# Editing a nanobody against a DUF4180 protein

The target was a DUF4180 domain-containing protein from Ensifer, and the sequence used may be just one domain of it. The binder was a 126-residue nanobody (VHH).

Target sequence: MEQLVEIGNTRVLRCADEGGLLRVAGDANDFLGDAWAHSADMLAIPVTRLGPDFLNLSTRVAGEVFQKFVNYRMKCAIVGDISGALESSKALGDFVRETNKGNALWFVHDFDALRLKLASAA

Starting nanobody: DVQLVESGGGLVQAGGSLRLSCAASGFTFSDYNMYWGRQAPGKGREWVSGIIPIDDLAAYASSVKGRFTISRDNAKNTLYLQMNNLKPEDTALYYCVKSESSNVSISPLRRAAPYWGQGTQVTVSS

Co-folded model of the target and the binder:
């Protein structure tokens, strides 16, 4: 079950572990719709909600999805273990390192890590 | 001036369906977020669903998600709400609502919007 969690000044919609997958850019609209319904500032999307090709940067799925979130000023955190994908993709590793320096899109190991990252930014 | 005219309400048995329409005029319909709200007897107004002008992004209250579908026809300046598997708790006066701003954004749906229609009554019998 999805849950709205306030962390500092950020209203985070913690998406459910089960549900529709984020396979293509069009799927982002379901997540954005849920965020809109909860008045969320940030989506926390578990890795279990990612389509099988999402972390393959050559497919451009992740880039198109994240661009859509940016267009609607929706911050995003991908929550969970992606170490397998990182082992097979230097490009993904570079992307994760760079985007984690910003404030729009983060990759974190679990929701507690997200809480800490948001609390230190407050 | 902005006018929002709802229609399509009525009496229906539980499990039934209705399609609401809202004819809009007095503004450039295709530039604005549109919403459905409702007010059940003895309760305050609640939002039901919203849709932005750009394809496929819509939001639903948890009580109606999976049963109701919001849509719009920008060529006809008309907003729709398809209501399936209706329940007695869906009984309410349903309002068409226009956003205040023409900026396409996913603003909080709970903010007061200045432009509400007169409403169309939906009554679901058990």
């Amino acid at each position: 079950m999805e849950q709205l969690v306030e962390i500092g000044n950020t209203r985070v919609l913690r998406c459910a572990d089960e549900g529709g997958l984020l396979r293509v850019a069009g799927d982002a609209n379901d997540f954005l719709g849920d965020a809109w319904a909860h008045s969320a500032d940030m989506l926390a999307i578990p890795v279990t909600r990612l389509g099988p090709d999402f972390l393959n940067l050559s497919t451009r799925v992740a880039g198109e999805v994240f661009q859509k979130f940016v267009n609607y000023r929706m911050k995003c955190a991908i929550v969970g273990d992606i170490s397998g994908a990182l082992e097979s993709s230097k490009a993904l590793g570079d992307f994760v390192r760079e985007t984690n320096k910003g404030n729009a899109l983060w990759f974190v190991h679990d929701f507690d890590a997200l809480r800490l990252k948001l609390a230190s930014a407050a | 001036d902005v006018q929002l005219v709802e229609s399509g309400g009525g009496l229906v048995q539980a499990g039934g369906s209705l399609r609401l329409s809202c004819a809009a005029s007095g503004f450039t319909f295709s530039d604005y977020n549109m919403y459905w709200g409702r007010q059940a007897p003895g309760k305050g107004r609640e939002w039901v669903s919203g849709i932005i002008p750009i394809d496929d992004l819509a939001a639903y209250a948890s009580s109606v998600k999976g049963r109701f579908t919001i849509s719009r026809d920008n060529a006809k300046n008309t907003l729709y709400l398809q209501m399936n598997n209706l329940k007695p708790e869906d009984t309410a006066l349903y309002y068409c609502v226009k956003s205040e701003s023409s900026n396409v954004s996913i603003s909080p749906l709970r903010r007061a919007a200045p432009y509400w229609g007169q409403g169309t009554q939906v009554t679901v019998s058990s």

The target's site was mostly helical, taking in N29, L32, G33, D34, W36, A37, K68, N71 and Y72, with E2, S39 and R73 in loops. The starting nanobody met it mainly through CDR2 and CDR3. Numbering runs sequentially along each chain and follows no antibody scheme.

All structures and binding effects here were computed, not measured. Each design was made from the current lead, the best so far, and compared with it.

## Design 1: D55S/L109T

Binder D55, in CDR2, had a backbone hydrogen bond with target N29, and L109, in CDR3, rested against target W36. Predicted affinity fell sharply with D55S/L109T. No reliable pose emerged, so losing the charge and shortening the greasy side chain both remained suspects.

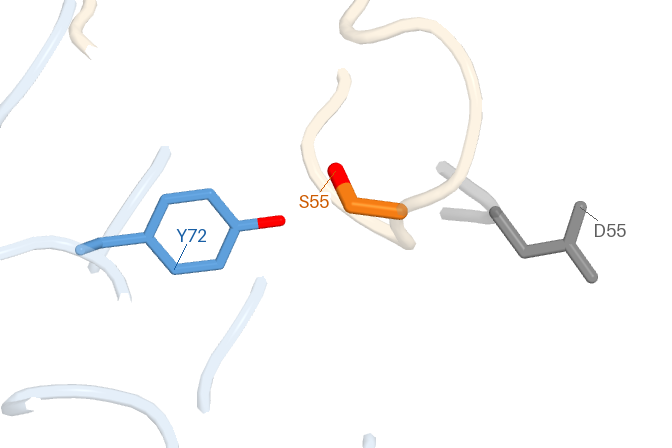
D55S near target Y72, laid onto the earlier pose, with the old side chain gray, the new one orange and target residues blue. Only one of the repeated predictions is pictured each time, with dashes for its possible hydrogen bonds; some don't hold up in repeat predictions, and the text doesn't count them.

## Design 2: G50D/S105N

Binder G50 (CDR2) and S105 (CDR3) each grazed target W36. Together, G50D/S105N was expected to hurt badly, and the complex could not be modelled with confidence. A charge beside the tryptophan ring may have been costly, but neither edit was tested alone.

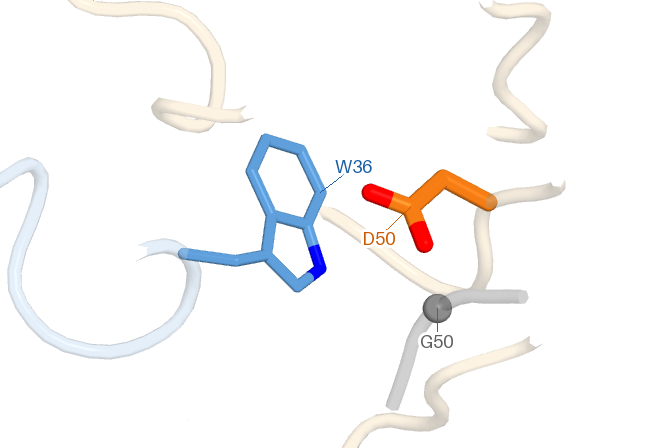
G50D beside target W36.

## Design 3: P108K

In CDR3, binder P108 sat against target S39. Computed binding went down with P108K. The lysine found no steady partner, although binder I106 picked up target A35 and M74, and binder S107 reached target D41. Removing the rigid proline may have let the loop settle differently.

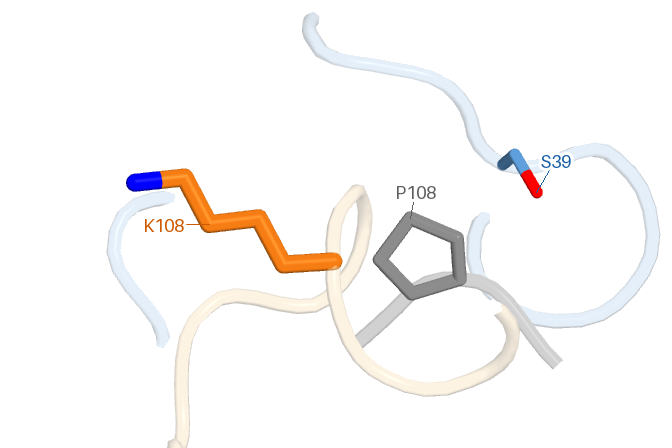
P108K near target S39.

## Design 4: A59G

Binder A59, in CDR2, nestled against target G33, W36 and A37. A59G left predicted affinity about the same. Glycine only brushed G33 and W36, while in CDR1 binder N33 took over from Y35 against target W36, perhaps offsetting the lost methyl group. The starting nanobody remained the current lead.

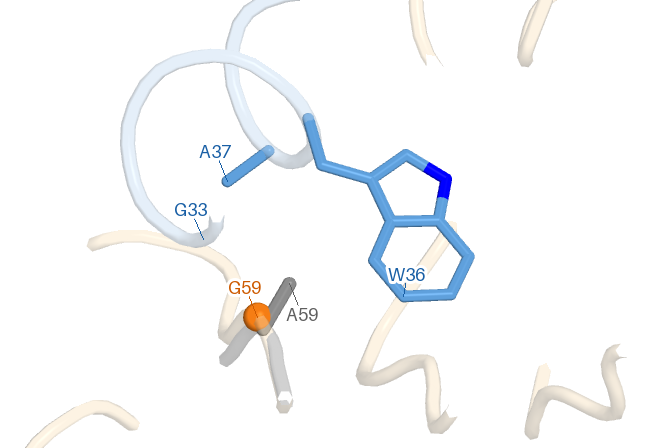
A59G facing target G33, W36 and A37.

## Design 5: S105I

S105I put a branched hydrophobic side chain where binder S105 had lightly touched target W36. This design was expected to be a much weaker binder. Without a trustworthy pose, there were no contacts to explain why.

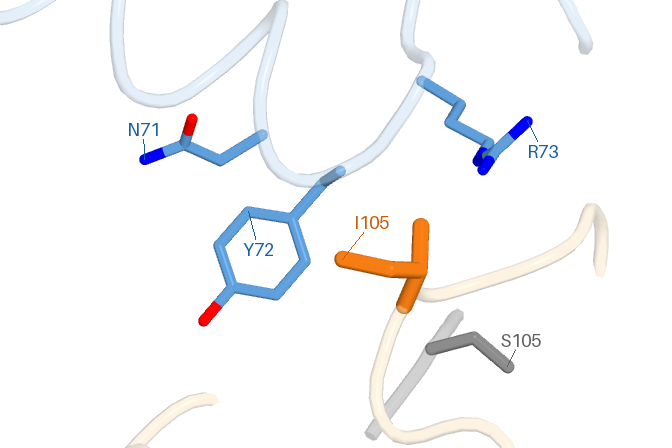
S105I near target N71, Y72 and R73.

## Design 6: I52A/I106L

Binder I52 (CDR2) lay against target W36 and Y72, and I106 (CDR3) against those rings and L32. With I52A/I106L, predicted affinity rose, and this became the current lead.

A52 kept only W36, while L106 held L32, W36 and Y72. Binder N33 gained contact with target W36 as L109 lost it. Since both isoleucines had leaned on the same rings, trimming one and reshaping the other may have eased crowding, though the credit could not be divided.

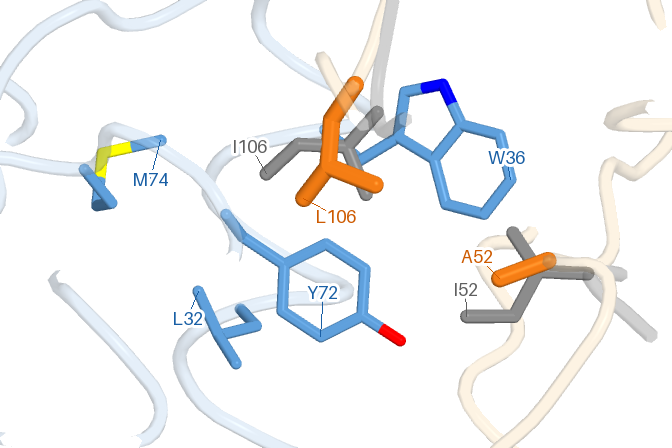
I52A/I106L with target L32, W36, Y72 and M74.

## Design 7: L57I/S105I/P108K

Binder L57, in CDR2, covered target N29, L32, W36 and Y72. S105 now skimmed target Y72 and R73, and P108 still met target S39. The combination L57I/S105I/P108K was expected to help, and it was carried forward as the current lead.

I57 kept N29, L32 and Y72, I105 settled against R73, and K108 lay against S39. Binder D55 also gained a salt bridge with target K68. S105I and P108K had each hurt predicted binding alone in the starting nanobody, so their effects probably depended on the surrounding residues, or L57I outweighed them.

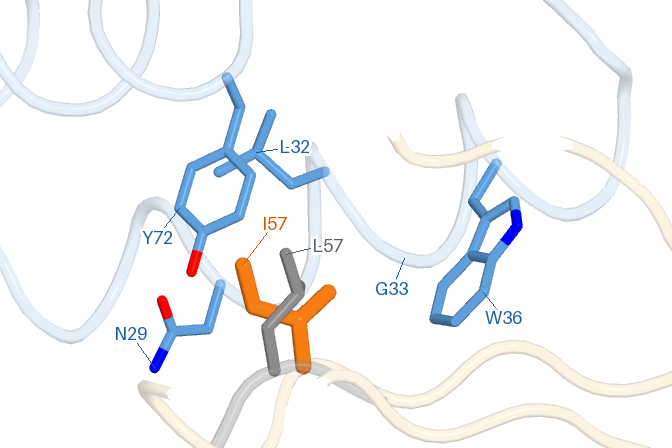
L57I among target N29, L32, G33, W36 and Y72.

## Design 8: I54V/A59I/I105F

Binder I54 (CDR2) had a backbone hydrogen bond with target Y72, A59 touched target W36 and A37, and I105 leaned on target R73. Computed binding dropped steeply with I54V/A59I/I105F, and no dependable pose was found. Isoleucine may have been too large for position 59, close against the target helix, but the other edits could also have contributed.

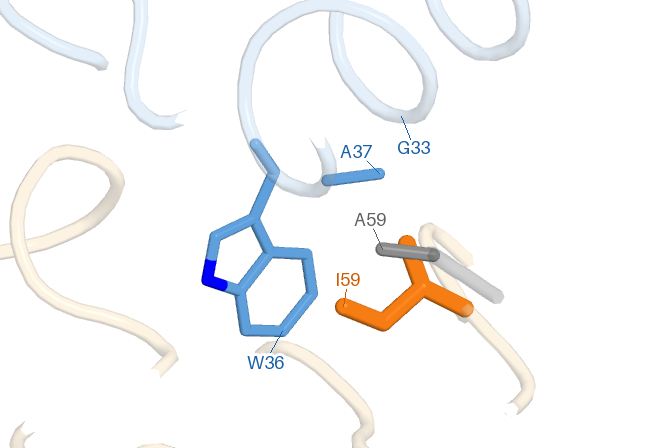
A59I facing target G33, W36 and A37.

## Design 9: I57F

I57F swapped in an aromatic ring where binder I57 contacted target N29, L32 and Y72. Predicted affinity fell a long way. F57 kept those neighbors and added target G33 and W36, while binder K108 ended up near the like-charged target R11. The ring may have wedged the interface out of its preferred fit, despite touching more of the target.

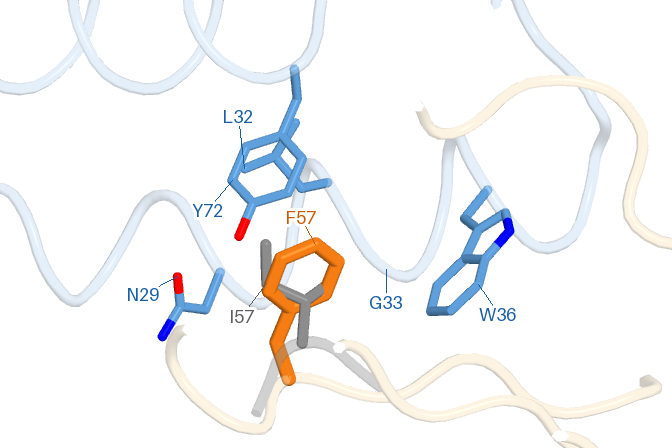
I57F among target N29, L32, G33, W36 and Y72.

## Design 10: I51V/I57F/A59L

In CDR2, binder I51 grazed target W36, I57 met target N29, L32 and Y72, and A59 met target W36 and A37. I51V/I57F/A59L was expected to hurt severely. The pose was too uncertain to read. I57F alone had already caused a large predicted loss, so this said little about the other edits.

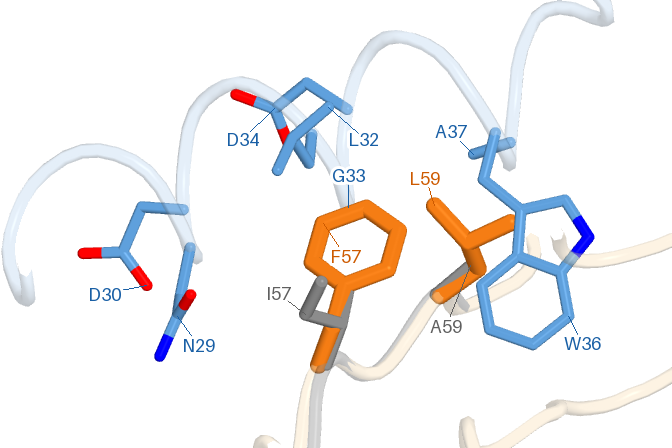
I57F and A59L laid onto the earlier pose, near target N29, L32, G33, W36 and A37.

## Design 11: G50S/L106V/S107Y

Binder G50 brushed target W36, L106 lay across target L32, W36 and Y72, and S107 had a backbone hydrogen bond with W36. G50S/L106V/S107Y was expected to be a far weaker binder, and it gave no credible pose. Valine may have been too short for the hydrophobic patch, or position 50 may have had no room for a side chain.

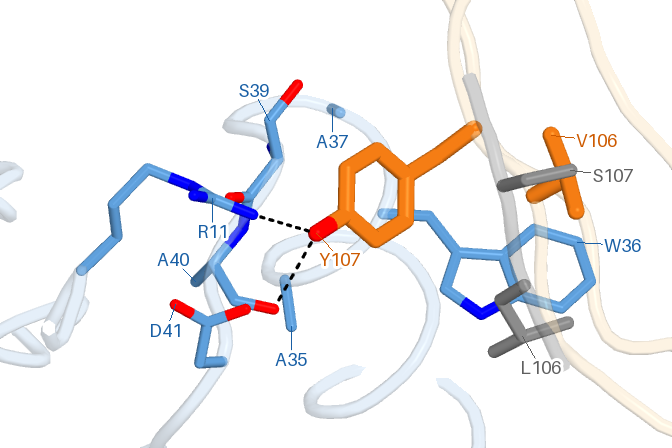
L106V and S107Y near target A35, W36, A37, S39 and D41.

## Design 12: D55F/A58F/L106M

Binder D55 had a backbone hydrogen bond with target N29, a salt bridge with K68 and a hydrogen bond with Y72. Binder A58 skimmed target G33 and W36, and L106 covered target L32, W36 and Y72. Computed binding went far down with D55F/A58F/L106M.

F55 merely rested on Y72, and F58 only grazed G33. M106 kept leucine's partners, and binder L109 regained target W36. The loss of the aspartate's polar bonds was the likeliest cause, though it was not isolated.

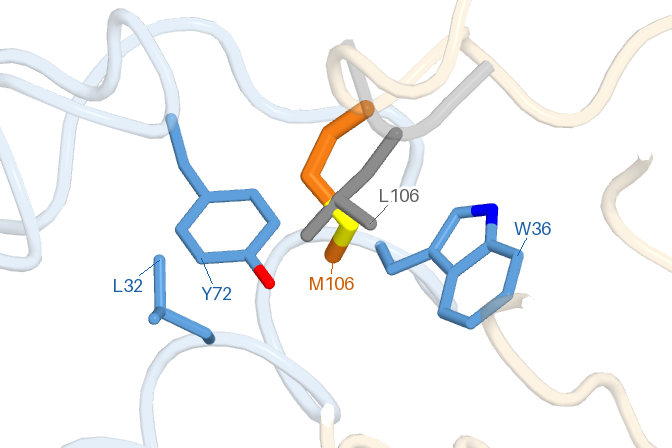
L106M against target L32, W36 and Y72.

## Design 13: A58T/S107R

Binder A58 made glancing contact with target G33 and W36, and S107 had its backbone hydrogen bond with W36. Predicted affinity held about steady with A58T/S107R, so neither edit was kept. T58 and R107 reproduced the old contacts. A bond made through the backbone can survive a change of side chain, which may explain the tolerance for arginine.

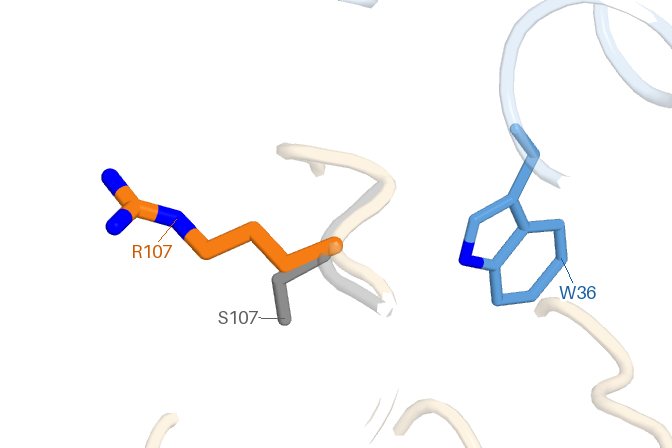
S107R beside target W36.

## Design 14: V104P/L109P

In CDR3, binder V104 rested on target Y72, while L109 had no lasting target contact. V104P/L109P was expected to make little difference, and the current lead stayed. P104 only brushed target N71 and Y72, and P109 remained unengaged, suggesting that neither position bore much of the interface.

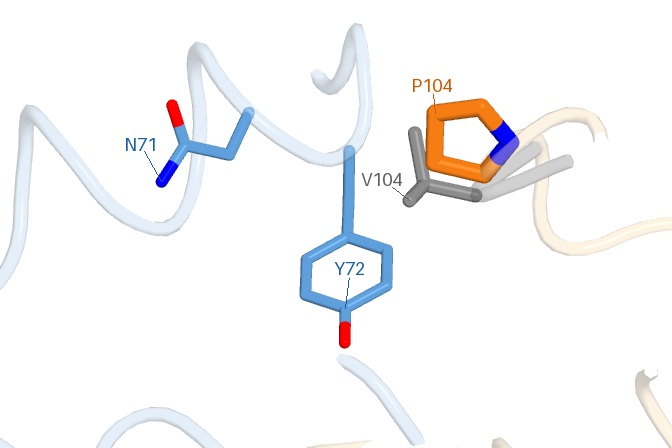
V104P near target N71 and Y72.

## Design 15: K108I

Binder K108 lay against target S39 before the K108I edit. Computed binding went down. I108 still touched S39, so the contacts did not explain the loss, though a greasy side chain may have suited this polar edge less well.

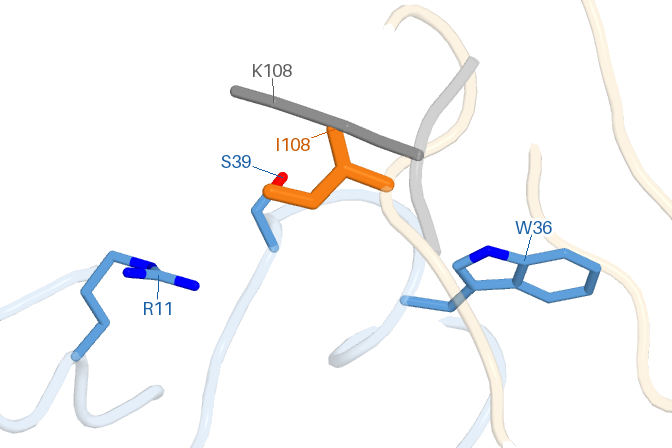
K108I near target R11, W36 and S39.

## Design 16: S99A

Binder S99, at the start of CDR3, had no steady contact with the target. S99A was expected to help, and it became the current lead. A99 made no steady contact either, so any benefit was probably indirect, perhaps through how the loop was supported.

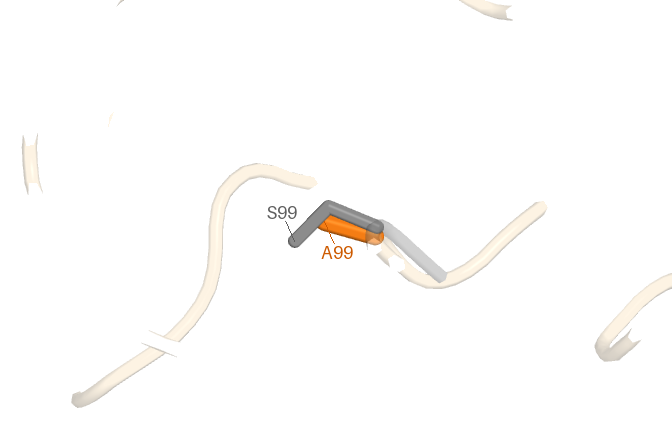
S99A, with no target residue close enough to be drawn.

## Design 17: A59G/S101G

Binder A59 sat against target G33, W36 and A37, while S101, in CDR3, had no stable target partner. Predicted affinity fell with A59G/S101G. G59 only skimmed G33 and W36, G101 stayed unengaged, and binder D55 lost its salt bridge with target K68. The added glycines may have loosened the loops.

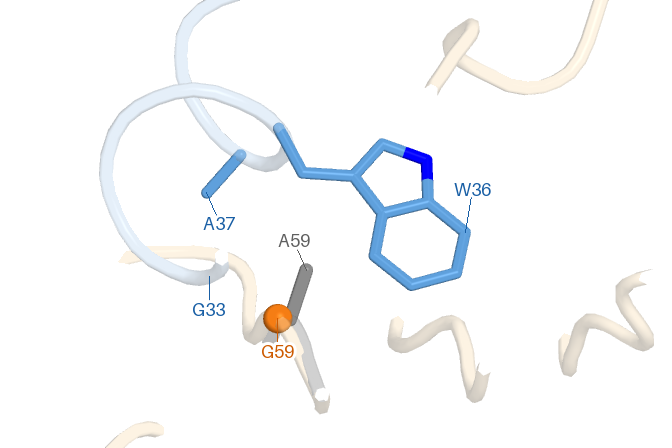
A59G opposite target G33, W36 and A37.

## Design 18: A59G/V104P

Binder A59 again began against target G33, W36 and A37, and V104 lightly touched target N71 and Y72. A59G/V104P was expected to be a weaker binder. P104 kept the light contacts, but G59 lost its snug fit, and the salt bridge from binder D55 to target K68 vanished again.

A59G was the edit shared with design 17. Though neutral in the starting nanobody, it may here have removed support that helped CDR2 position D55.

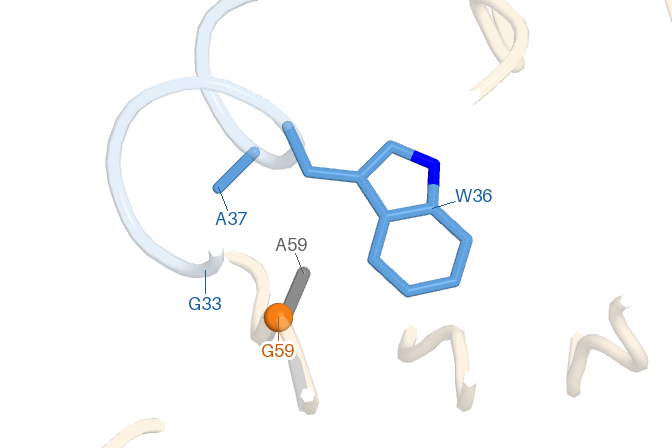
A59G beside target G33, W36 and A37.

## The best design

Design 16 was the best overall, carrying I52A/L57I/S99A/S105I/I106L/P108K. It was expected to be a much stronger binder than the starting nanobody, and its interface was modelled with confidence.

Final sequence: DVQLVESGGGLVQAGGSLRLSCAASGFTFSDYNMYWGRQAPGKGREWVSGIAPIDDIAAYASSVKGRFTISRDNAKNTLYLQMNNLKPEDTALYYCVKAESSNVILSKLRRAAPYWGQGTQVTVSS

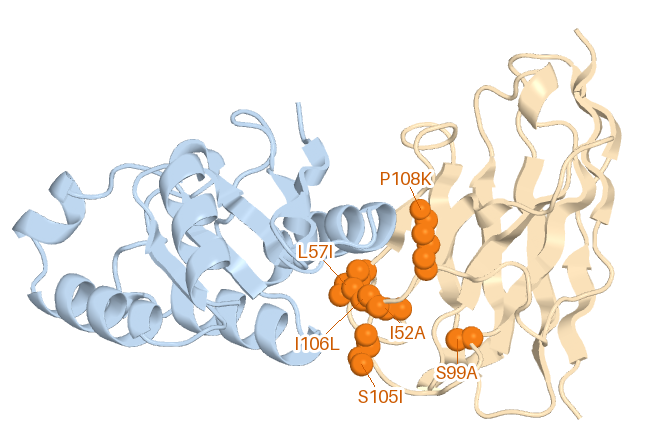
The final complex, with the target pale blue, the binder pale orange and side chains that differ from the start as orange spheres.

## What this target wants

The predictions favor medium-sized aliphatic side chains over the hydrophobic patch of target L32, W36 and Y72. Binder I57 and L106 filled that role, with a small alanine at 52. Binder N33 and Y35 also flanked target W36, while A59 fitted against target G33, W36 and A37, and framework W47 met A37.

Around that patch, the models favor polar partners. Binder D55 bonded with target N29, K68 and Y72, framework K65 paired with target D34, and binder S107 held a backbone hydrogen bond with target W36. At the edge, binder I105 leaned on target R73, and K108 hydrogen-bonded to the backbone of target A37, though those residues arrived as part of a combination. Away from the contacts, alanine was preferred to serine at binder position 99.

The predictions argue most directly against phenylalanine at binder position 57 and isoleucine at 108. With less certainty, because the edits came in groups, they also discourage replacing D55, adding a side chain at G50, enlarging A59, or trimming it to glycine once the salt bridge to target K68 has formed.